User: The target is an NlpC/P60 family protein from Cytophagales, possibly just one domain, and the design is an 80-residue minibinder.

Target: MNFPYTSGRTLLCICIAALLLQACETLKRSPASLHTSTTKGRTSPPPRATTNSKPAPKPSGPYDRHVRTVIQEARSYTGTPYRAGGNDKRGIDCSGLICSVYTQVGYSVPRVSWQQSEFGREVERIEDIRPGDWIFFVPDAGKEGYVSHAGIVTEVHGKSDIRFIHASSSRGVREDNLFSSYFKNRFVKALRPF

Starting design: MSELEKIYEKFMKIYQILMKEYGEYFSEDEINYADMKYDYYYQVYFYIENGDDEETREELEDFAEFLLKLVEKILEKMEQ

Folding the sequences together gives this model.
């Protein structure tokens, strides 16, 4: 007769809970030093250390002409695992996907989501969203707030089917529908970057 | 690397472990929500720099509480 075996998976989960509880108690016991930190971004995991960052030549002509290339480049990351601060196909985060894709095509864009959310020109109406636009989300439905997630629109199929590519932290780079209940309720703005 | 940065990185690794090993216990909507919360806390990490202030500690406590809620959900589903 086996008493309820504590599977390794169950034990790991319990150990994680204990570590989190201990860390939370440690944070509450130590009063923070009162120092105004300067906003120097920790820019990330180390970039590739080479200096052969040859930017692609700047694209000629209107952005609309290059949207297909942008989307093709973004889709080449499909399945790339998520990595906070990541910038390449070994691992990438949501704003890093935008930055890496656009740099490869020859556009210069900001690195982090809230800077990206102020870049370019706002698309005022959802029905005006086009492939190549950027869309931005907050974590809690209905809140004004800090933009925490972003994606590139890949396809528009009428008024209720807008597909976008993004880096999911648990599922890697994938495409989802803006009008799924989850994303629709957290969408805050769309931008046309160029 | 500051002590807060080290704790933050540990929490980031814990999130990745939880979702990789236990993601099957979550619906797609729950995963999307968790990912967005994680993206928020990840971006706070870029602004910890040398600062160890009350606001940063509160954000890290909230991150820990978020992770604990994920663990609680996983344990509940494992009992089923």
């Amino acid at each position: 007769m086996n008493f309820p075996y504590t599977s390794g998976r169950t034990l790991l989960c319990i150990c994680i809970a204990a570590l989190l509880l201990q860390a939370c108690e440690t944070l509450k016991r130590s009063p923070a030093s009162l120092h105004t930190s300067t906003t120097k971004g920790r820019t990330s995991p180390p970039p590739r250390a080479t200096t052969n960052s040859k930017p692609a030549p700047k694209p000629s002509g209107p952005y609309d002409r290059h949207v297909r290339t942008v989307i093709q480049e973004a889709r080449s990351y499909t399945g790339t695992p998520y990595r906070a601060g990541g910038n390449d196909k070994r691992g990438i985060d949501c704003s890093g996907l935008i930055c890496s894709v656009y740099t490869q095509v020859g556009y210069s864009v900001p690195r982090v989501s809230w800077q990206q959310s102020e870049f370019g020109r706002e698309v005022e109406r959802i029905e005006d969203i086009r492939p190549g636009d950027w869309i931005f989300f907050v974590p809690d439905a209905g809140k004004e707030g800090y933009v925490s997630h972003a994606g590139i629109v890949t396809e528009v199929h009428g008024k209720s089917d807008i597909r976008f590519i993004h880096a999911s932290s648990s599922r890697g780079v994938r495409e989802d529908n803006l009008f799924s209940s989850y994303f629709k309720n957290r969408f805050v703005k769309a931008l046309r970057p160029f | 690397m500051s002590e807060l940065e080290k704790i933050y990185e540990k929490f980031m690794k814990i999130y990745q472990i939880l979702m990789k090993e236990y993601g099957e216990y979550f619906s797609e909507d729950e995963i999307n929500y968790a990912d967005m919360k994680y993206d928020y806390y990840y971006q706070v990490y870029f602004y910890i720099e040398n600062g160890d202030d009350e606001e940063t500690r509160e954000e890290l406590e909230d991150f820990a509480e978020f992770l604990l809620k994920l663990v609680e959900k996983i344990l509940e589903k494992m009992e089923q």

How does it sit?

Model: All structures and binding outcomes here are computed, not measured. Binder helices 1 and 3 hold the target's greasy N-terminal helix, around C13, I16 and L20. Helix 2 crosses a more polar surface, from target R171 and Y182 past S169 to Y82. This design is the initial baseline.

User: How do D35Y and M78S alter recognition of the target?

Model: Predicted recognition worsens, so the baseline stays. Binder D35 hydrogen-bonds to target S168, S169 and S170, whereas tyrosine only rests against S169. S78 gives up methionine's packing on target R9 and T10, and the pose shifts. Either swap could be responsible.

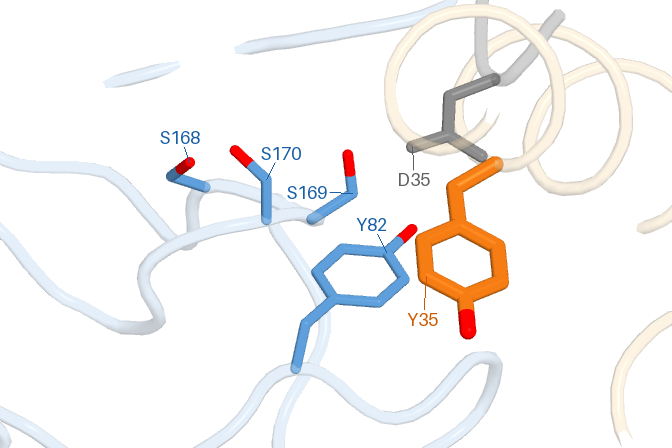
D35Y beside target S168, S169 and S170, with the old side chain gray, the new one orange and target residues blue. Dashes in these pictures mark polar contacts in a single prediction; the text goes by what most predictions agree on, which may be fewer bonds.

User: What do I31L and Q43G do to affinity?

Model: They raise predicted affinity, making this mutant the baseline. Binder L31 keeps target R171 and adds S170, while D35 gains a salt bridge to R171. G43 sheds glutamine's contacts with target W114 and S148, perhaps letting helix 2 settle differently.

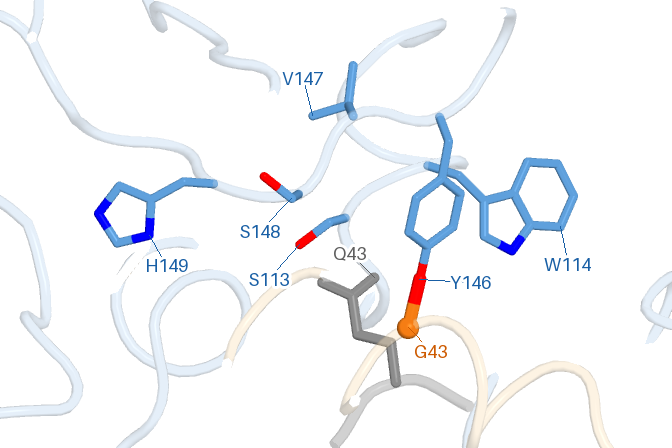
Q43G near target W114, Y146 and S148.

User: Is the mutant with Y15F and L67K a stronger binder?

Model: No, it is predicted to be far weaker, and is dropped. The model cannot place it reliably, so its contacts are unknown. Phenylalanine lacks the hydroxyl that binder Y15 offers target S169, and lysine brings charge where leucine meets target L20. Both plausibly hurt.

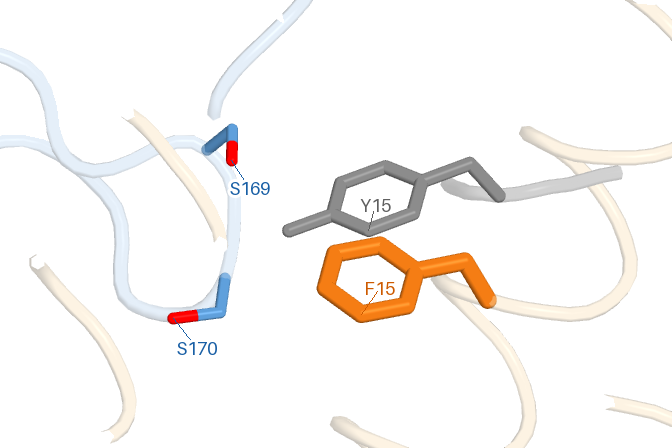
Y15F, laid onto the baseline's pose, near target S169 and S170.

User: How does recognition change with D35P and Y40F?

Model: It worsens sharply in the model, and the baseline stands. Proline loses aspartate's bonds to the target serines and R171, and can distort a helix. Binder F40 no longer holds target P139 and Y146, and the pose moves.

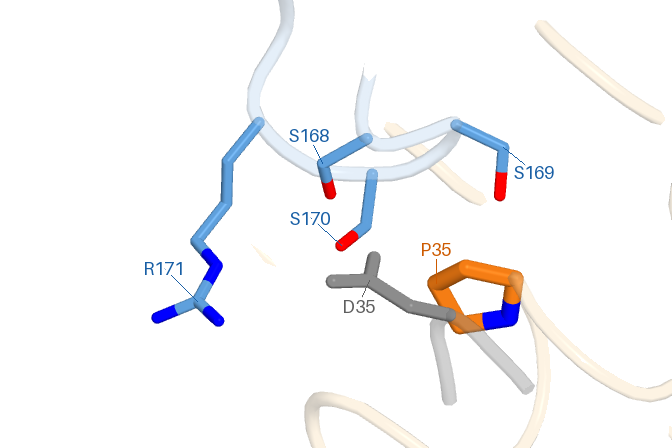
D35P beside target S168, S169, S170 and R171.

User: What happens to affinity with F46G and E61L?

Model: Predicted affinity rises, and both swaps enter the baseline. Binder E61 only grazes the target, but leucine packs against C24, L27 and K28, suiting that largely greasy stretch. G46 trades packing on target V112 for a backbone hydrogen bond with target T43. Their shares of the gain are unresolved.

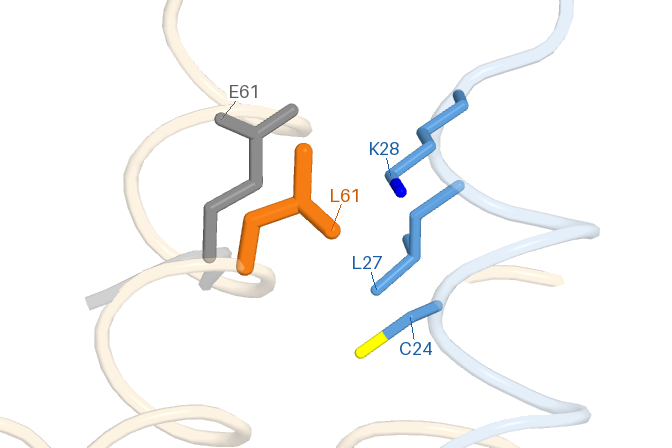
E61L against target C24, L27 and K28.

User: Do Q16L and N32V make a stronger binder?

Model: No, a much weaker one by prediction, so neither stays. Binder position 16 hardly reaches the target either way. Valine packs on target Y182 and F183 but loses asparagine's hydrogen bond to R171, and binder D35 loses its bridge to that arginine too. That polar loss may be the cost.

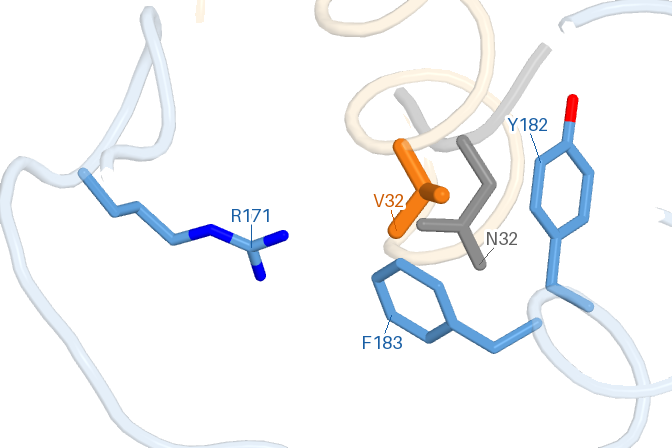
N32V among target R171, Y182 and F183.

User: How do Y33H and V44K affect recognition?

Model: Modelled recognition worsens, leaving the baseline unchanged. Binder H33 packs and hydrogen-bonds with target Y182, which tyrosine only brushes, while position 44 remains marginal. Binder D39 and Y40 lose backbone bonds to the target, but other bonds form, so the contacts give no clear explanation.

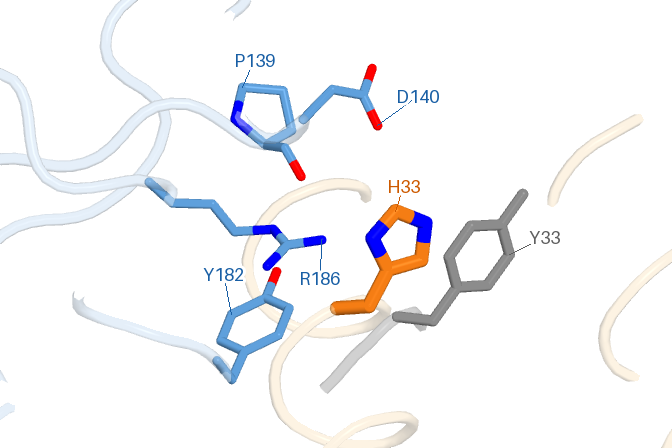
Y33H near target P139, D140 and Y182.

User: What do E21V, Y42F, D52Q and L68M do to affinity?

Model: They lower predicted affinity greatly and are discarded. Binder F42 lacks the hydroxyl that bonds to the target's G85 backbone. Q52 lets go of target P31, M68 loses target L21, and V21 keeps the backbone bond to target R9. No single swap can be blamed.

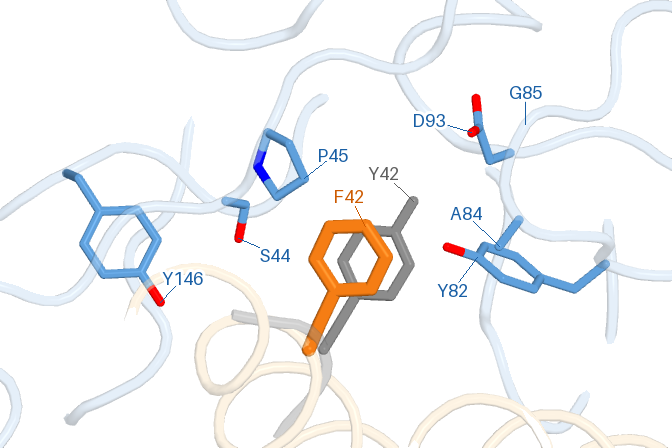
Y42F near target S44, A84 and G85.

User: Is the mutant with Y42V and E55F stronger?

Model: No, it is expected to bind more weakly, so the baseline holds. Binder V42 retains only target A84, losing S44, P45 and the G85 bond. F55 finds no lasting partner, though glutamate scarcely has one. Both replacements of Y42 lose that bond, suggesting its hydroxyl matters.

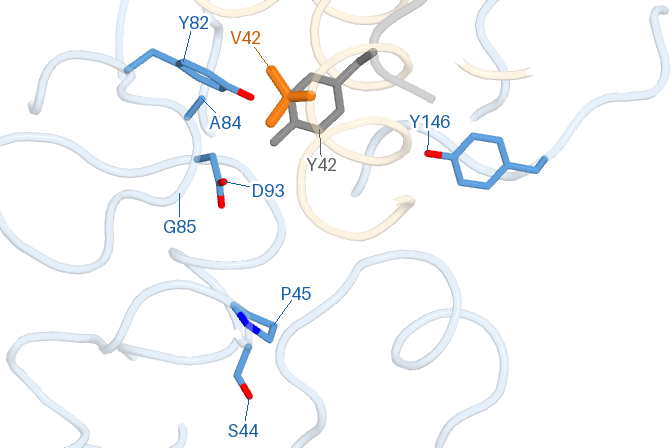
Y42V near target S44, P45, A84 and G85.

User: How do D39K and E55L alter recognition?

Model: Predicted recognition deteriorates badly, and neither is kept. Binder D39 packs on target S148 and makes a backbone bond to Y146, while the longer, oppositely charged lysine merely skims S148. L55 stays peripheral. The pose shifts, separating binder Y15 from target S169.

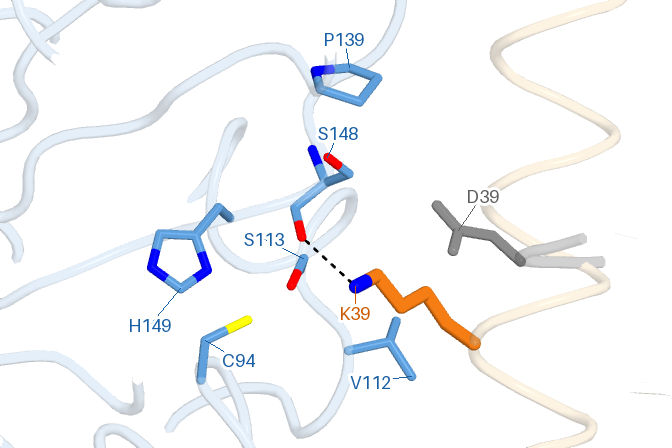
D39K near target S148 and H149.

User: What do Q16F, Y33H, M36L and Y38F do to affinity?

Model: Computed affinity rises, and all four join the baseline. Binder F16 packs on target Y82 and S169, where glutamine makes little contact, and F38 preserves tyrosine's packing there. L36 adds target H149 and a backbone bond to S148. H33 again bonds to target Y182, but since it also appears in a weaker mutant, it cannot simply be credited.

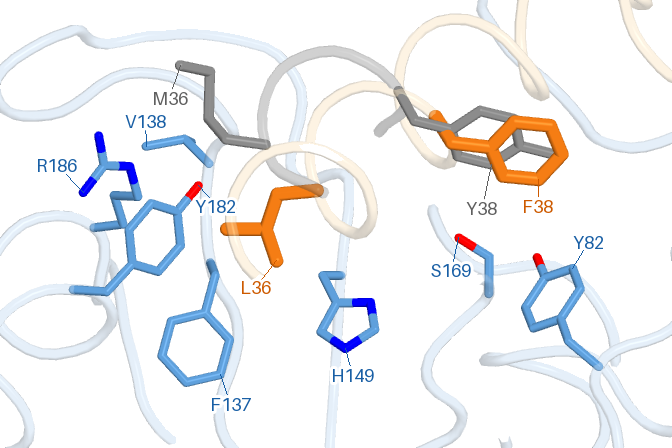
M36L and Y38F among target Y82, H149, S169 and Y182.

User: Do Y47V, D53I, R57K and M78F give a stronger binder?

Model: No, predicted binding weakens, so all are left behind. Binder V47 loses tyrosine's contact with target K40 through R42, and I53 trades a salt bridge with K40 for packing on target S33 and H35. K57 bonds to less target backbone than arginine, while F78 keeps methionine's partners. A looser grip on this target loop may explain it.

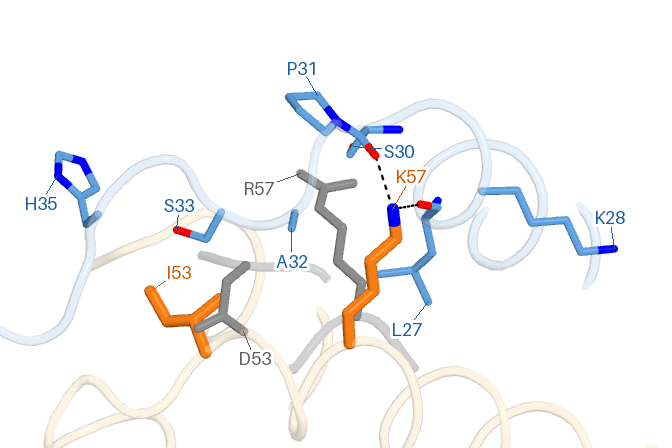
R57K and D53I near target L27, S30, S33 and H35.

User: How does recognition respond to G43N and Y45F?

Model: It is essentially unchanged in the model, so the baseline remains. Binder N43 bonds to the backbone of target S148 instead of T43. F45 leaves target S44 through P46, but binder Y47 picks up both prolines, perhaps compensating.

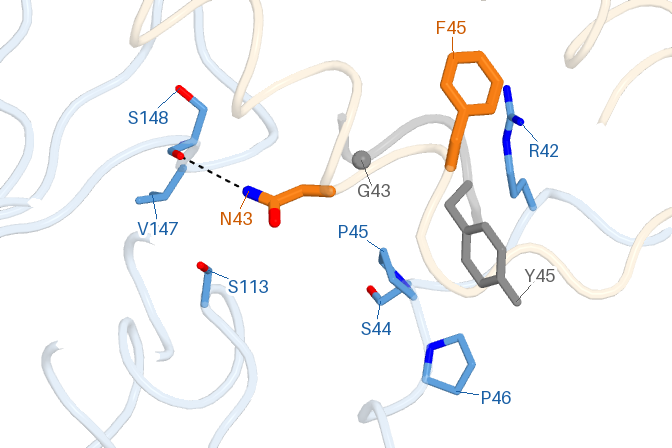
G43N and Y45F near target S44, P45, P46 and S148.

User: What do E28D and E54D do to affinity?

Model: Nothing meaningful; predicted affinity holds steady, as does the baseline. The shorter binder D28 keeps its bridge to target R171 and loses R174, but also escapes the like-charged D176, possibly an even trade. D54 settles against target P31, which glutamate only brushes.

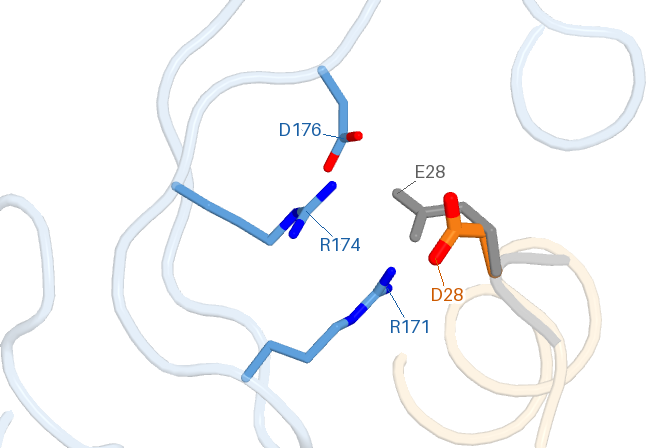
E28D near target R171, R174 and D176.

User: Is the mutant with N32D and K37M stronger?

Model: No, it is predicted to bind about as well, and is not adopted. Binder D32 turns the hydrogen bond with target R171 into a salt bridge, but sits near the negative D176. M37 exchanges a bridge with target D140 for packing on D140 and K143. Gains and losses may cancel.

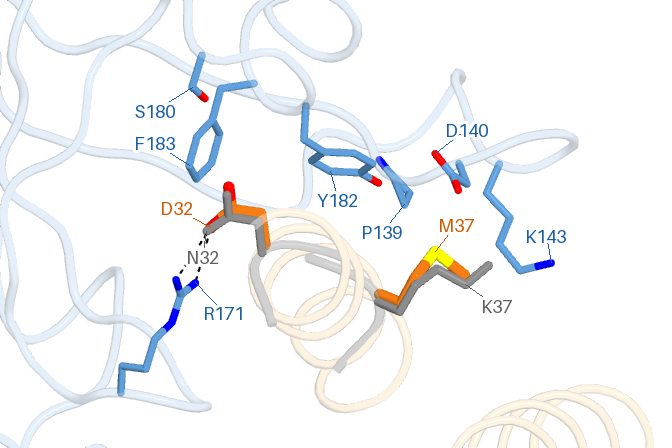
N32D and K37M near target D140, K143 and R171.

User: How do Y22W and H33I alter recognition?

Model: Predicted recognition declines, and the baseline stays. Binder W22 adds packing on target I16 but loses tyrosine's bond to the R9 backbone. I33 still touches target Y182 without histidine's hydrogen bond. Extra greasy contact apparently fails to repay the lost bonds.

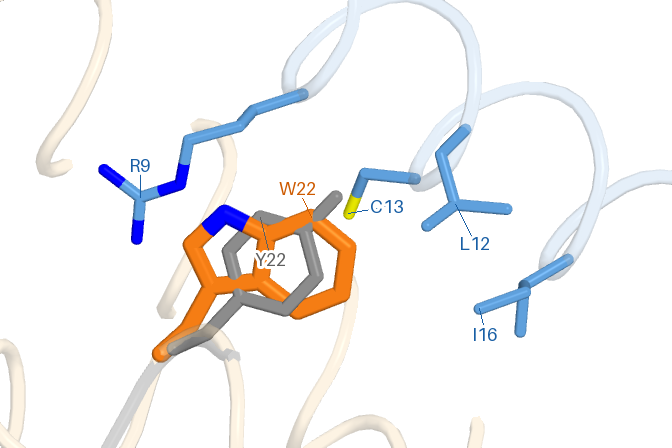
Y22W against target R9, L12, C13 and I16.

User: What do Y15T, E24W, L36D and G46Q do to affinity?

Model: They cut predicted affinity steeply, and none carries forward. Binder T15 loses target S169, W24 loses the bridge to target R9, and Q46 loses the backbone bond to target T43. D36 bonds to target Y182 but places charge against P139 and nearby rings, where leucine seems better suited.

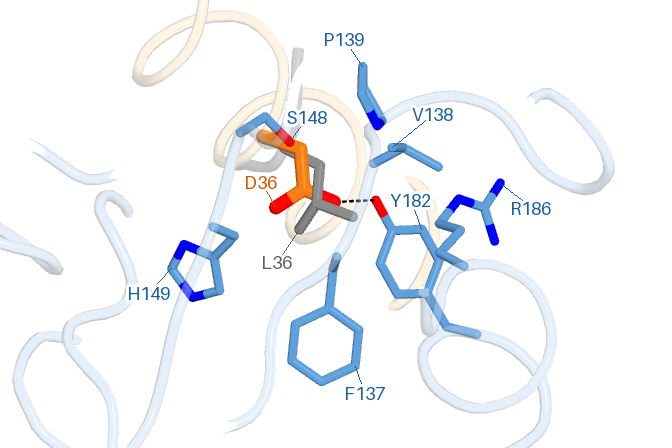
L36D among target P139, H149 and Y182.

User: Do D53E and E55K make a stronger binder?

Model: No, modelled binding is about the same, so the baseline is kept. Binder E53 replaces the bridge to target K40 with a hydrogen bond to S33, and K55 leaves target T36. These edge contacts appear negotiable.

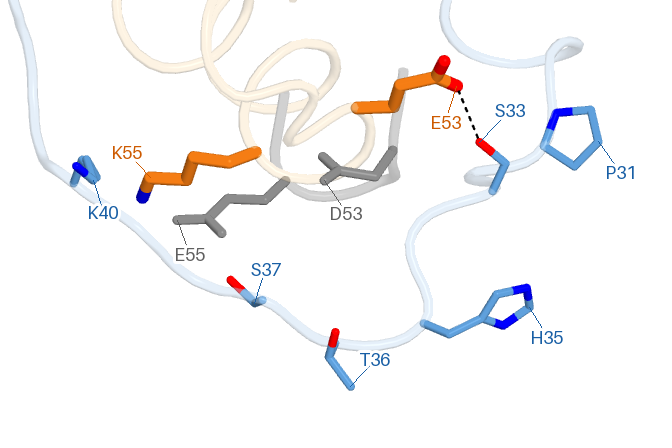
D53E and E55K near target S33, T36 and K40.

User: Which design comes out best?

Model: The baseline carrying Q16F, I31L, Y33H, M36L, Y38F, Q43G, F46G and E61L. It is predicted to bind far better than the start, with a confidently modelled interface.

Its sequence: MSELEKIYEKFMKIYFILMKEYGEYFSEDELNHADLKFDYYYGVYGYIENGDDEETREELLDFAEFLLKLVEKILEKMEQ

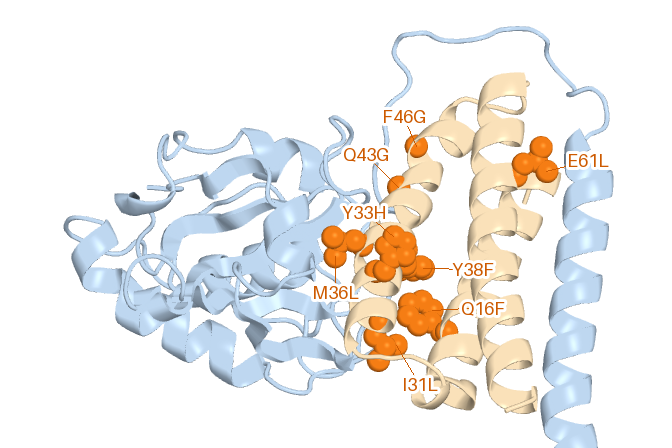
The whole complex, with the target pale blue, the binder pale orange and side chains that differ from the start as orange spheres.

User: What does this target want from a binder?

Model: Every mutant combines swaps, so single-position lessons are inferences. The predictions favor nonpolar side chains along the target's N-terminal helix, including binder F11, L61, L67 and L68. They also favor leucine at 36 against target P139 and Y182, and aromatic rings at 16 and 38 against target Y82.

Polar anchors appear just as important. Binder D35 engages target S168 through S170 and R171, supported by an acid at 28 and asparagine or aspartate at 32. Binder D39 bonds to target Y82 and H149. Tyrosines at binder positions 15, 22 and 42 pair packing with hydrogen bonds to target S169, R9 and G85, respectively. Glycine at 46 allows a backbone bond to the target's loop, while 43 accepts glycine or asparagine.

The predictions argue against replacing D35, stripping those tyrosine hydroxyls, reversing the charge at 39, or putting charge at the greasy positions 36 and 67.